Shaping a minibinder against an Agrococcus Aha1-like protein

An isoleucine, exposed on a beta strand among acidic neighbours, is the landmark of this site. It belongs to the Activator of Hsp90 ATPase homologue 1/2-like C-terminal domain-containing protein from Agrococcus, the target of a helical, 72-residue minibinder. None of these binders has been made or tested, so structures and binding effects alike are computed.

The target sequence is: MAIEATGTVIEHGETAELVLERRVPHDAIAVWPYFAESRELGMWFGGYAGDPDSGEVVVAMSAEEGDATIAVEIIDCAAPEHLAVVTNDDHGSWSLEVELIDGGHEQGSGTTVRFTHHDVALAALPDIGPGWEWYLDRLVAALDGQPMPEWDDYYPALREAYTR

The starting binder is: SKRVGLPEFLKAYIELREEFLALAAKNGKLTEEILAKFEAVLDELRKAFGAEKSISESELQGFREQLLALAR

Folding the sequences together gives this model.
């Protein structure tokens, strides 16, 4: 089954805003721990050490090779709707934002997860975009109790969709 | 002065980190002591922003000057 790129790329010179959305049949209160709690974050991304109330945690990337960790600085945390962080590792800093958007009562229960990676270098998009497609599909799989998607279905297959 | 909201703050925050690290490396200031001071001032900056989900341009500039002074 072919995986299709879903991300919106809004270019600003040599950088872009990368926006991905996933609609899930869970309310925001049920989704929020998958971003905020170490156990649930660890099911799809990586668990963390440290106290989030300090404003900083260290995430151990469970789906990646080696001992990859990222330092995370929490800029805004408004449960259960909004998280903004700056990540830092050996390769630089990333500005990431998550919004959990209620689908409204007329659409039934459900949440749109809007993930934004701010100020992505255009040259990096072909490697970054497929990664977020994969991680967000892992999030959906964890929420739905489904098997994890395979990285090899995303990369290099999705590189061209993110090449500018 | 004007208030800086979340999108502008995130960009300025990362640029400041990058500028500090580059300047400190150039000046031989990447020591554990100086990095600890830098991280402490960054913590204050995050708290100042978080108090109102914004920060004034003049306050942000003050933090910038304080942080970059550690690297000189």
């Amino acid at each position: 089954m072919a995986i299709e790129a879903t991300g919106t790329v809004i270019e600003h010179g040599e950088t872009a805003e990368l926006v991905l959305e996933r609609r899930v049949p869970h309310d925001a209160i049920a989704v929020w721990p998958y971003f905020a709690e170490s156990r649930e974050l660890g099911m799809w991304f990586g668990g963390y050490a440290g106290d989030p109330d300090s404003g900083e945690v260290v995430v151990a990337m469970s789906a990646e090779e080696g001992d990859a960790t990222i330092a995370v600085e929490i800029i805004d945390c408004a449960a259960p709707e909004h998280l903004a962080v700056v990540t830092n590792d050996d390769h630089g800093s990333w500005s990431l934002e998550v919004e959990l958007i209620d689908g409204g009562h007329e659409q039934g229960s459900g949440t749109t997860v809007r993930f934004t990676h701010h100020d992505v270098a255009l040259a990096a998009l072909p490697d970054i975009g497929p990664g977020w497609e994969w991680y967000l599909d892992r999030l959906v799989a964890a929420l739905d109790g489904q098997p994890m998607p395979e990285w090899d279905d995303y990369y290099p297959a999705l590189r061209e969709a993110y090449t500018r | 002065s004007k208030r800086v909201g979340l999108p502008e703050f995130l960009k300025a925050y990362i640029e400041l980190r990058e500028e500090f690290l580059a300047l400190a490396a150039k000046n031989g200031k990447l020591t554990e002591e100086i990095l600890a001071k830098f991280e402490a001032v960054l913590d204050e900056l995050r708290k100042a922003f978080g108090a109102e989900k914004s920060i004034s341009e003049s306050e942000l500039q003050g933090f910038r000057e304080q942080l970059l002074a550690l690297a000189r």

That isoleucine is target I75. F9, L10 and Y13 from the binder's first helix gather around it, along with R46 and F49 from the second. Nearby, binder R17, R46 and K53 pair with the target's acidic E56, E73 and D76. Each candidate is made from, and compared with, the reference, meaning the best design so far.

If R17I were made, binding would probably be severely compromised. In the reference, this first-helix arginine forms a salt bridge with target E73, which isoleucine cannot do. The candidate has no reliable docking, so I can only infer that the position needs a long, polar side chain.

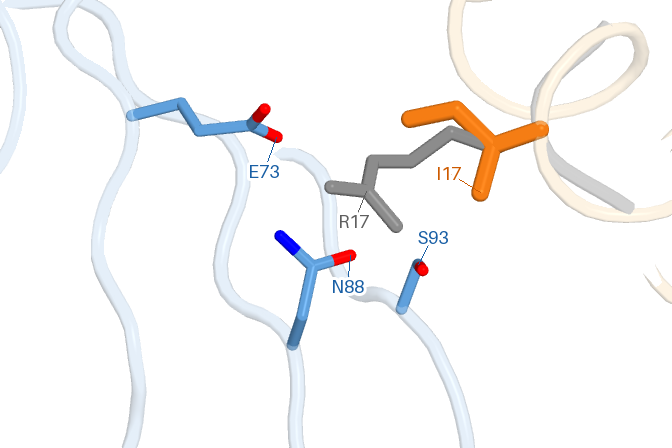
R17I overlaid on the reference pose, with the old side chain gray, the new one orange, and target E73, N88 and S93 blue. In every panel, a dashed line is a polar contact in that particular model; the text counts only contacts that most of the models share.

The binder bearing G50R is predicted to engage the target more tightly than the reference does. The second-helix glycine makes no lasting contact, whereas arginine lies against target I75 and hydrogen-bonds to the backbone of I74, apparently using a surface that was out of reach. G50R is carried forward.

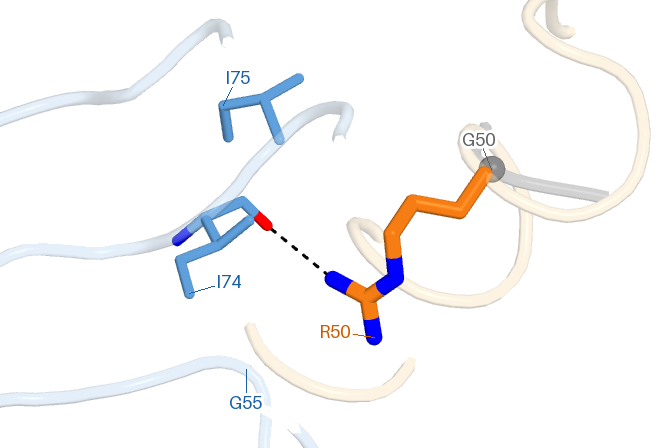
G50R beside target G55, I74 and I75.

The computed affinity conferred by Y13I+I14V+D43S trails that of the reference by a wide margin. Binder Y13 hydrogen-bonds to target E73 and covers I75 and V86, while isoleucine keeps only V86. Binder V14 gives up target W94 and S95, and S43 removes a negative charge near target E56. I suspect the lost tyrosine, though the mutations are not separated here.

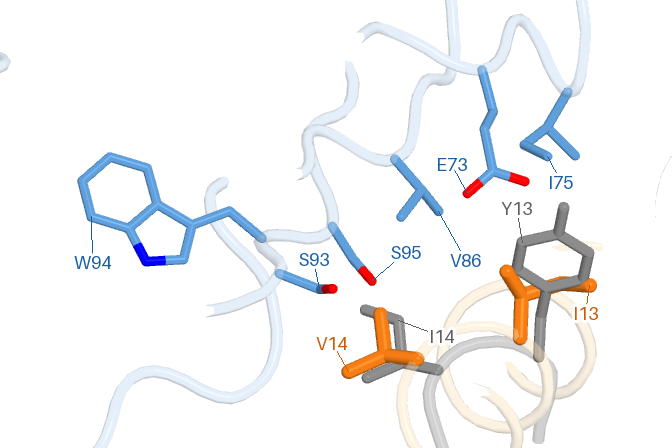
Y13I and I14V with target E73, I75, V86 and S93 to S95.

L6Q+F49L in the binder greatly weakens predicted binding. Binder L6 normally rests on target A84, and F49 on target I75, but this candidate cannot be placed with confidence. Making one hydrophobic contact polar while shrinking another may undermine both helices' footing.

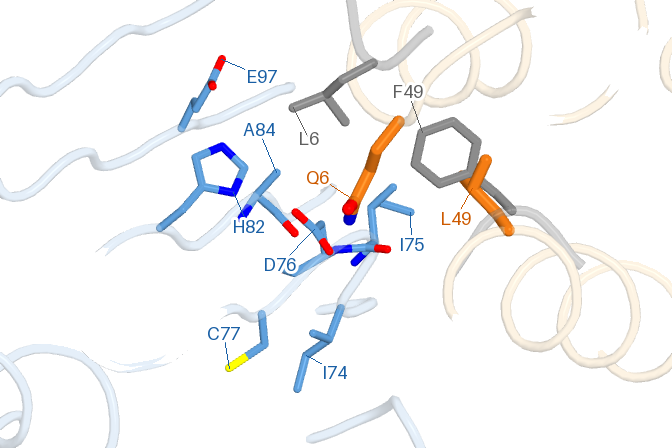
L6Q+F49L overlaid on the reference pose, near target I75, H82, A84 and E97.

If I14V+L42R+R72Q were made, binding would probably improve. Binder L42 only grazes target E73, but arginine forms salt bridges with both E56 and E73, the likeliest source of the gain. V14 retains target V86 and S93, and the binder's terminal residue 72 stays out of the interface. Binder R50 also picks up target D76 and the backbone of C77. All three mutations join the reference.

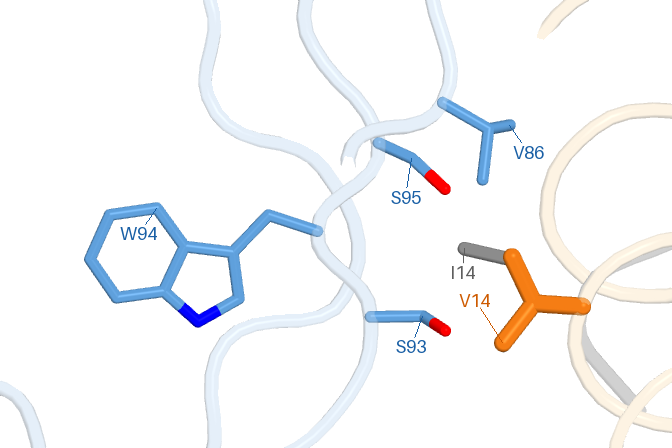
I14V against target V86, S93, W94 and S95.

The binder bearing P7D+L10S is expected to hold the target far less tightly than the reference does. Both original residues touch target H118, and L10 also spans target I75 and S95. No dependable pose emerges, plausibly because serine leaves that surface uncovered while aspartate brings negative charge to an acidic face.

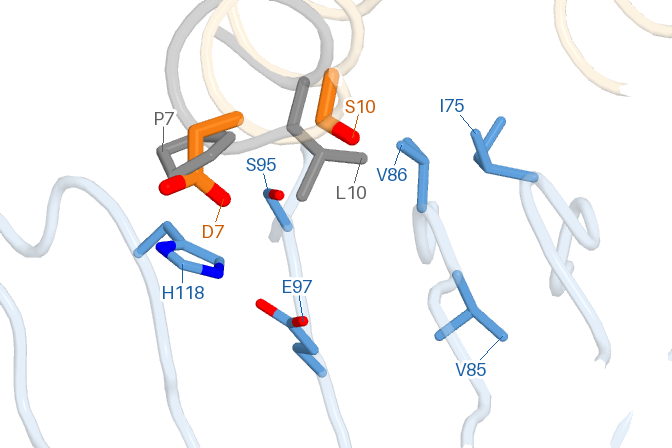
P7D+L10S near target I75, V86, S95 and H118.

The predicted affinity with R17L+R50F falls far short of the reference's. Binder R17 bonds to target E73 and N88, and R50 to target D76 and the C77 backbone. Neither hydrophobic replacement can supply those polar interactions, which may be why the candidate finds no convincing binding mode.

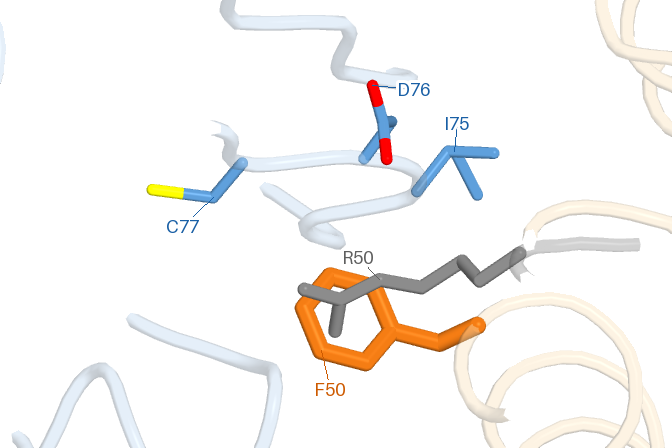
R50F beside target I75, D76 and C77.

L10V+E39R+R46T sharply weakens modelled binding. R39 turns a repulsion from target E56 into a salt bridge, but V10 loses target I75 and H118, and T46 drops the hydrogen bond to the target's S54 backbone. The two shortened side chains seem to cost more than the new charge pair returns.

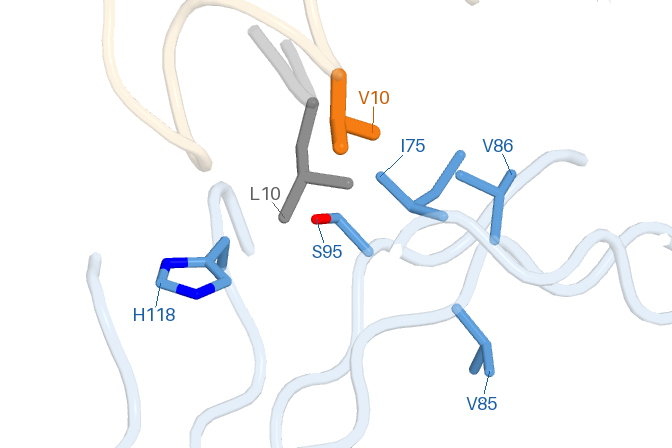
L10V with target I75, V86, S95 and H118.

If L10H+R50I were made, binding would probably suffer badly. Histidine puts a polar ring where leucine meets target I75, and isoleucine cannot reproduce arginine's bonds to target D76 and C77. Either could be responsible, and the docking is too uncertain to say more.

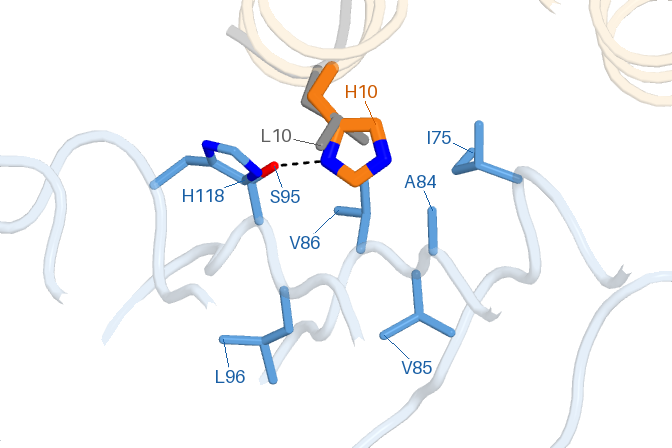
L10H among target I75, V86, S95 and H118.

The binder bearing Y13N engages the target much less tightly than the reference, by prediction. This mutation isolates the tyrosine, which leans on target E73 and hydrogen-bonds to it. Asparagine hardly reaches E73 or I75, and binder R17 and R42 each lose a salt bridge. Polarity alone is apparently insufficient without the ring's length and bulk.

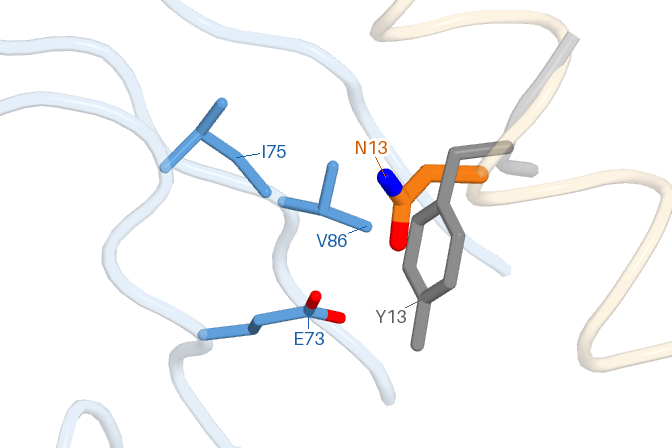
Y13N facing target E73, I75 and V86.

The expected affinity conferred by L10I+R42D+R46W lies far below that of the reference. No trustworthy complex forms, so the explanation rests on the old contacts. Aspartate would face target E56 and E73 with their own charge, tryptophan may crowd the space by target S54 and I75, and isoleucine reshapes another contact with I75.

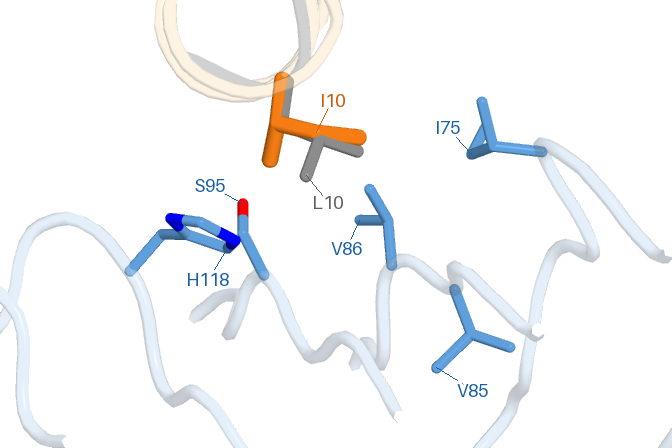
L10I overlaid on the reference pose, with target I75, V86, S95 and H118.

R42Y+R46V weakens predicted binding. Y42 merely brushes target E73, forfeiting both of arginine's salt bridges, while V46 keeps target I75 but loses the S54 backbone. Binder R50 also lets go of target D76. The second helix probably needs its positive charge.

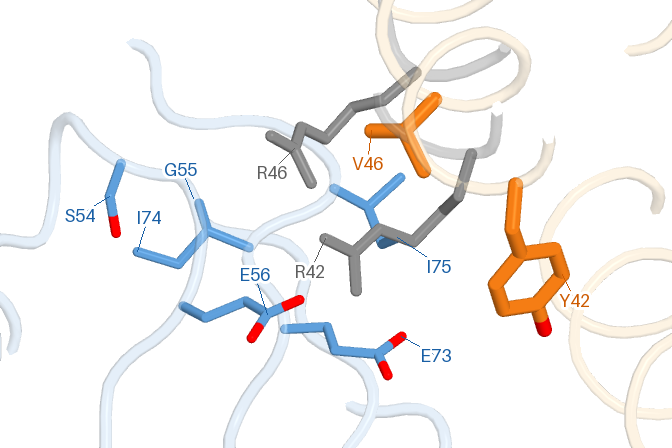
R42Y+R46V near target S54, E56, E73 and I75.

If K11A+R46K+F49A were made, binding would probably be heavily impaired. The alanines remove binder K11's salt bridge to target D119 and F49's light touch on target I75. Lysine keeps the charge at 46 but has less hydrogen-bonding capacity than arginine. Without a credible pose, I cannot apportion the loss.

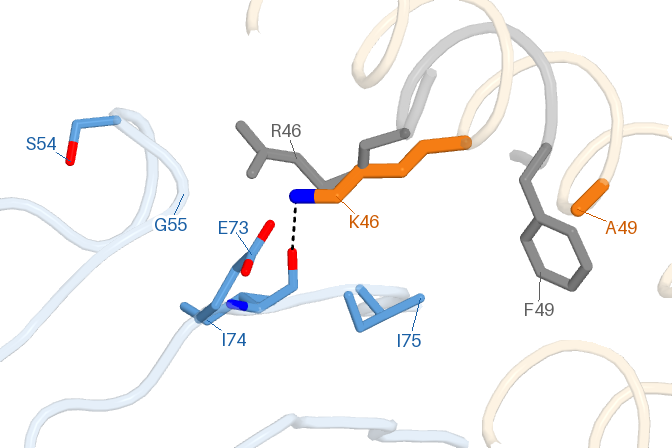
R46K and F49A with target S54, E73 and I75.

The binder bearing K2R+E39K is modelled to grip the target more tightly than the reference does. Binder position 2 sits in a loop and makes no sustained contact either way. At 39, a glutamate uncomfortably close to target E56 becomes a lysine that pairs with it, so the charge reversal is the natural explanation. Both mutations are kept.

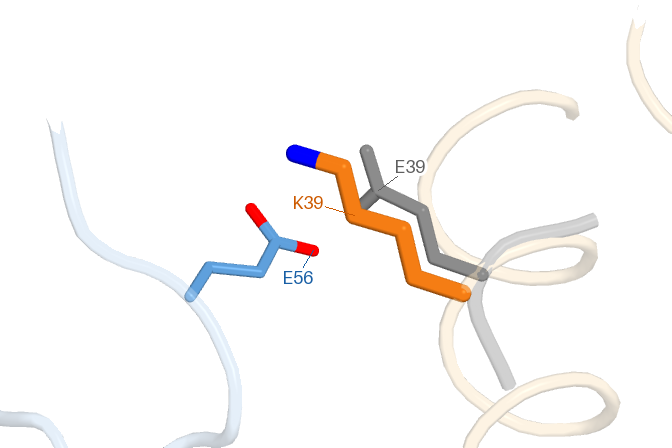
E39K opposite target E56.

The computed affinity with L6Y+R42Y lags far behind the reference's. Y6 adds target H82 to the existing A84 and E97 contacts, but Y42 surrenders the bridges to target E56 and E73. As in the earlier candidate with R42Y, binder R50 also loses target D76. That points toward position 42, without clearing L6Y.

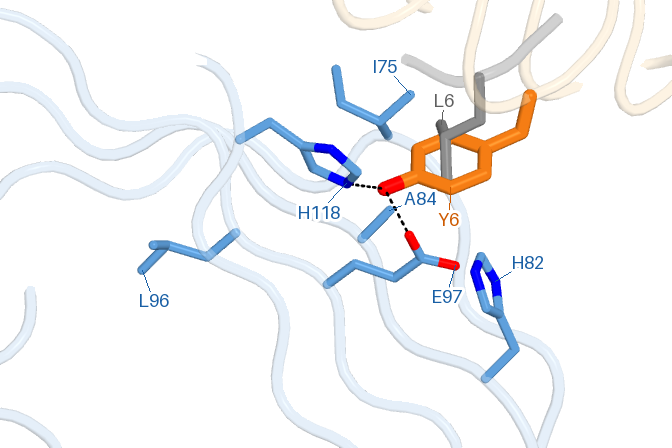
L6Y beside target H82, A84 and E97.

D43A+L67A strengthens predicted binding. Binder D43 only skims target S54, and neither alanine makes a steady contact, with 67 lying in the third helix. Elsewhere, binder Y13 regains target I75 and V86 and R46 pairs with target E56, while binder K11, R17 and R42 each lose a salt bridge. These exchanges do not clearly explain the gain, though shedding an acid near an acidic surface may help. This candidate becomes the reference.

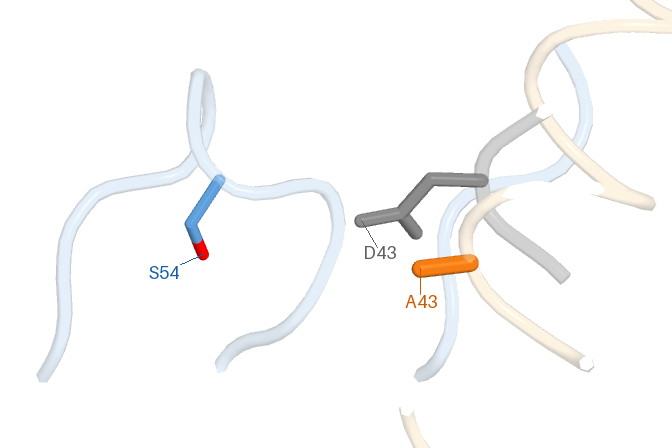
D43A near target S54.

If Y13V+L23K were made, binding would probably be compromised. V13 touches target V86 but loses I75 and the hydrogen bond to E73, while binder position 23 remains off the interface. The missing tyrosine is the likely cause, in keeping with its other replacements.

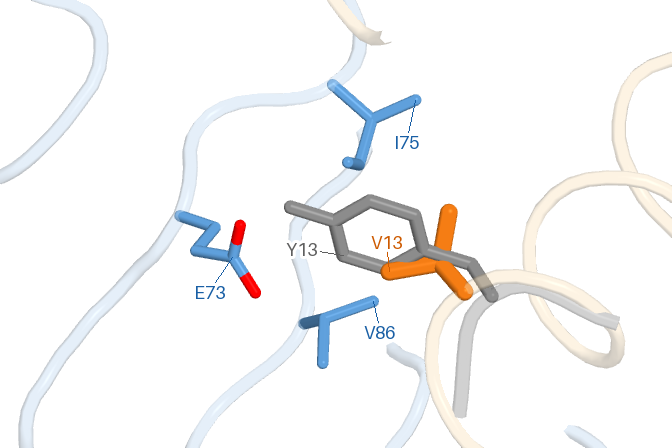
Y13V with target E73, I75 and V86.

The best design overall therefore carries K2R+I14V+E39K+L42R+D43A+G50R+L67A+R72Q. It has a confidently modelled interface and is predicted to bind far better than the start.

Its sequence is: SRRVGLPEFLKAYVELREEFLALAAKNGKLTEEILAKFKAVRAELRKAFRAEKSISESELQGFREQALALAQ

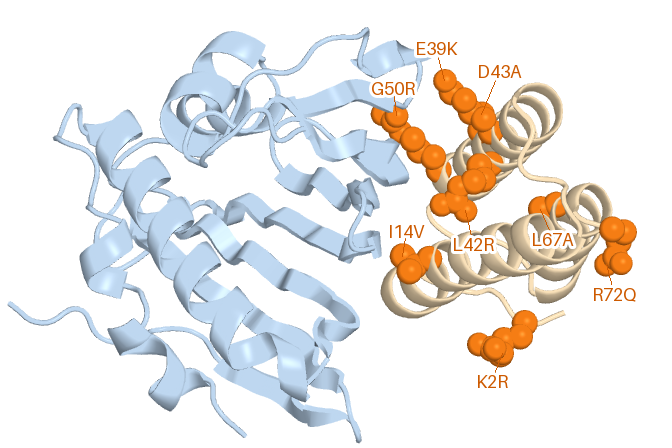
The whole final complex, with the target pale blue, the binder pale orange, and side chains that differ from the start as orange spheres.

The predictions favor a binder that covers target I75 with hydrophobic side chains and meets the surrounding acids with positive ones. On the binder, that means leucine at 10 and a tyrosine at 13 that can both pack and hydrogen-bond to target E73. Leucine at 6 and phenylalanine at 49 complete the patch, although they, like L10, are only changed in combinations. Valine is enough at 14, and arginine is preferred at 17, near target E73 and N88.

Along the binder's second helix, the predictions favor long basic side chains: K39, R42 and R46 facing target E56 and E73, and R50 reaching the target backbone beside D76, which binder K53 pairs with. They argue against acids facing this patch, small or polar replacements in the hydrophobic centre, and trading interface arginines for hydrophobic or aromatic residues.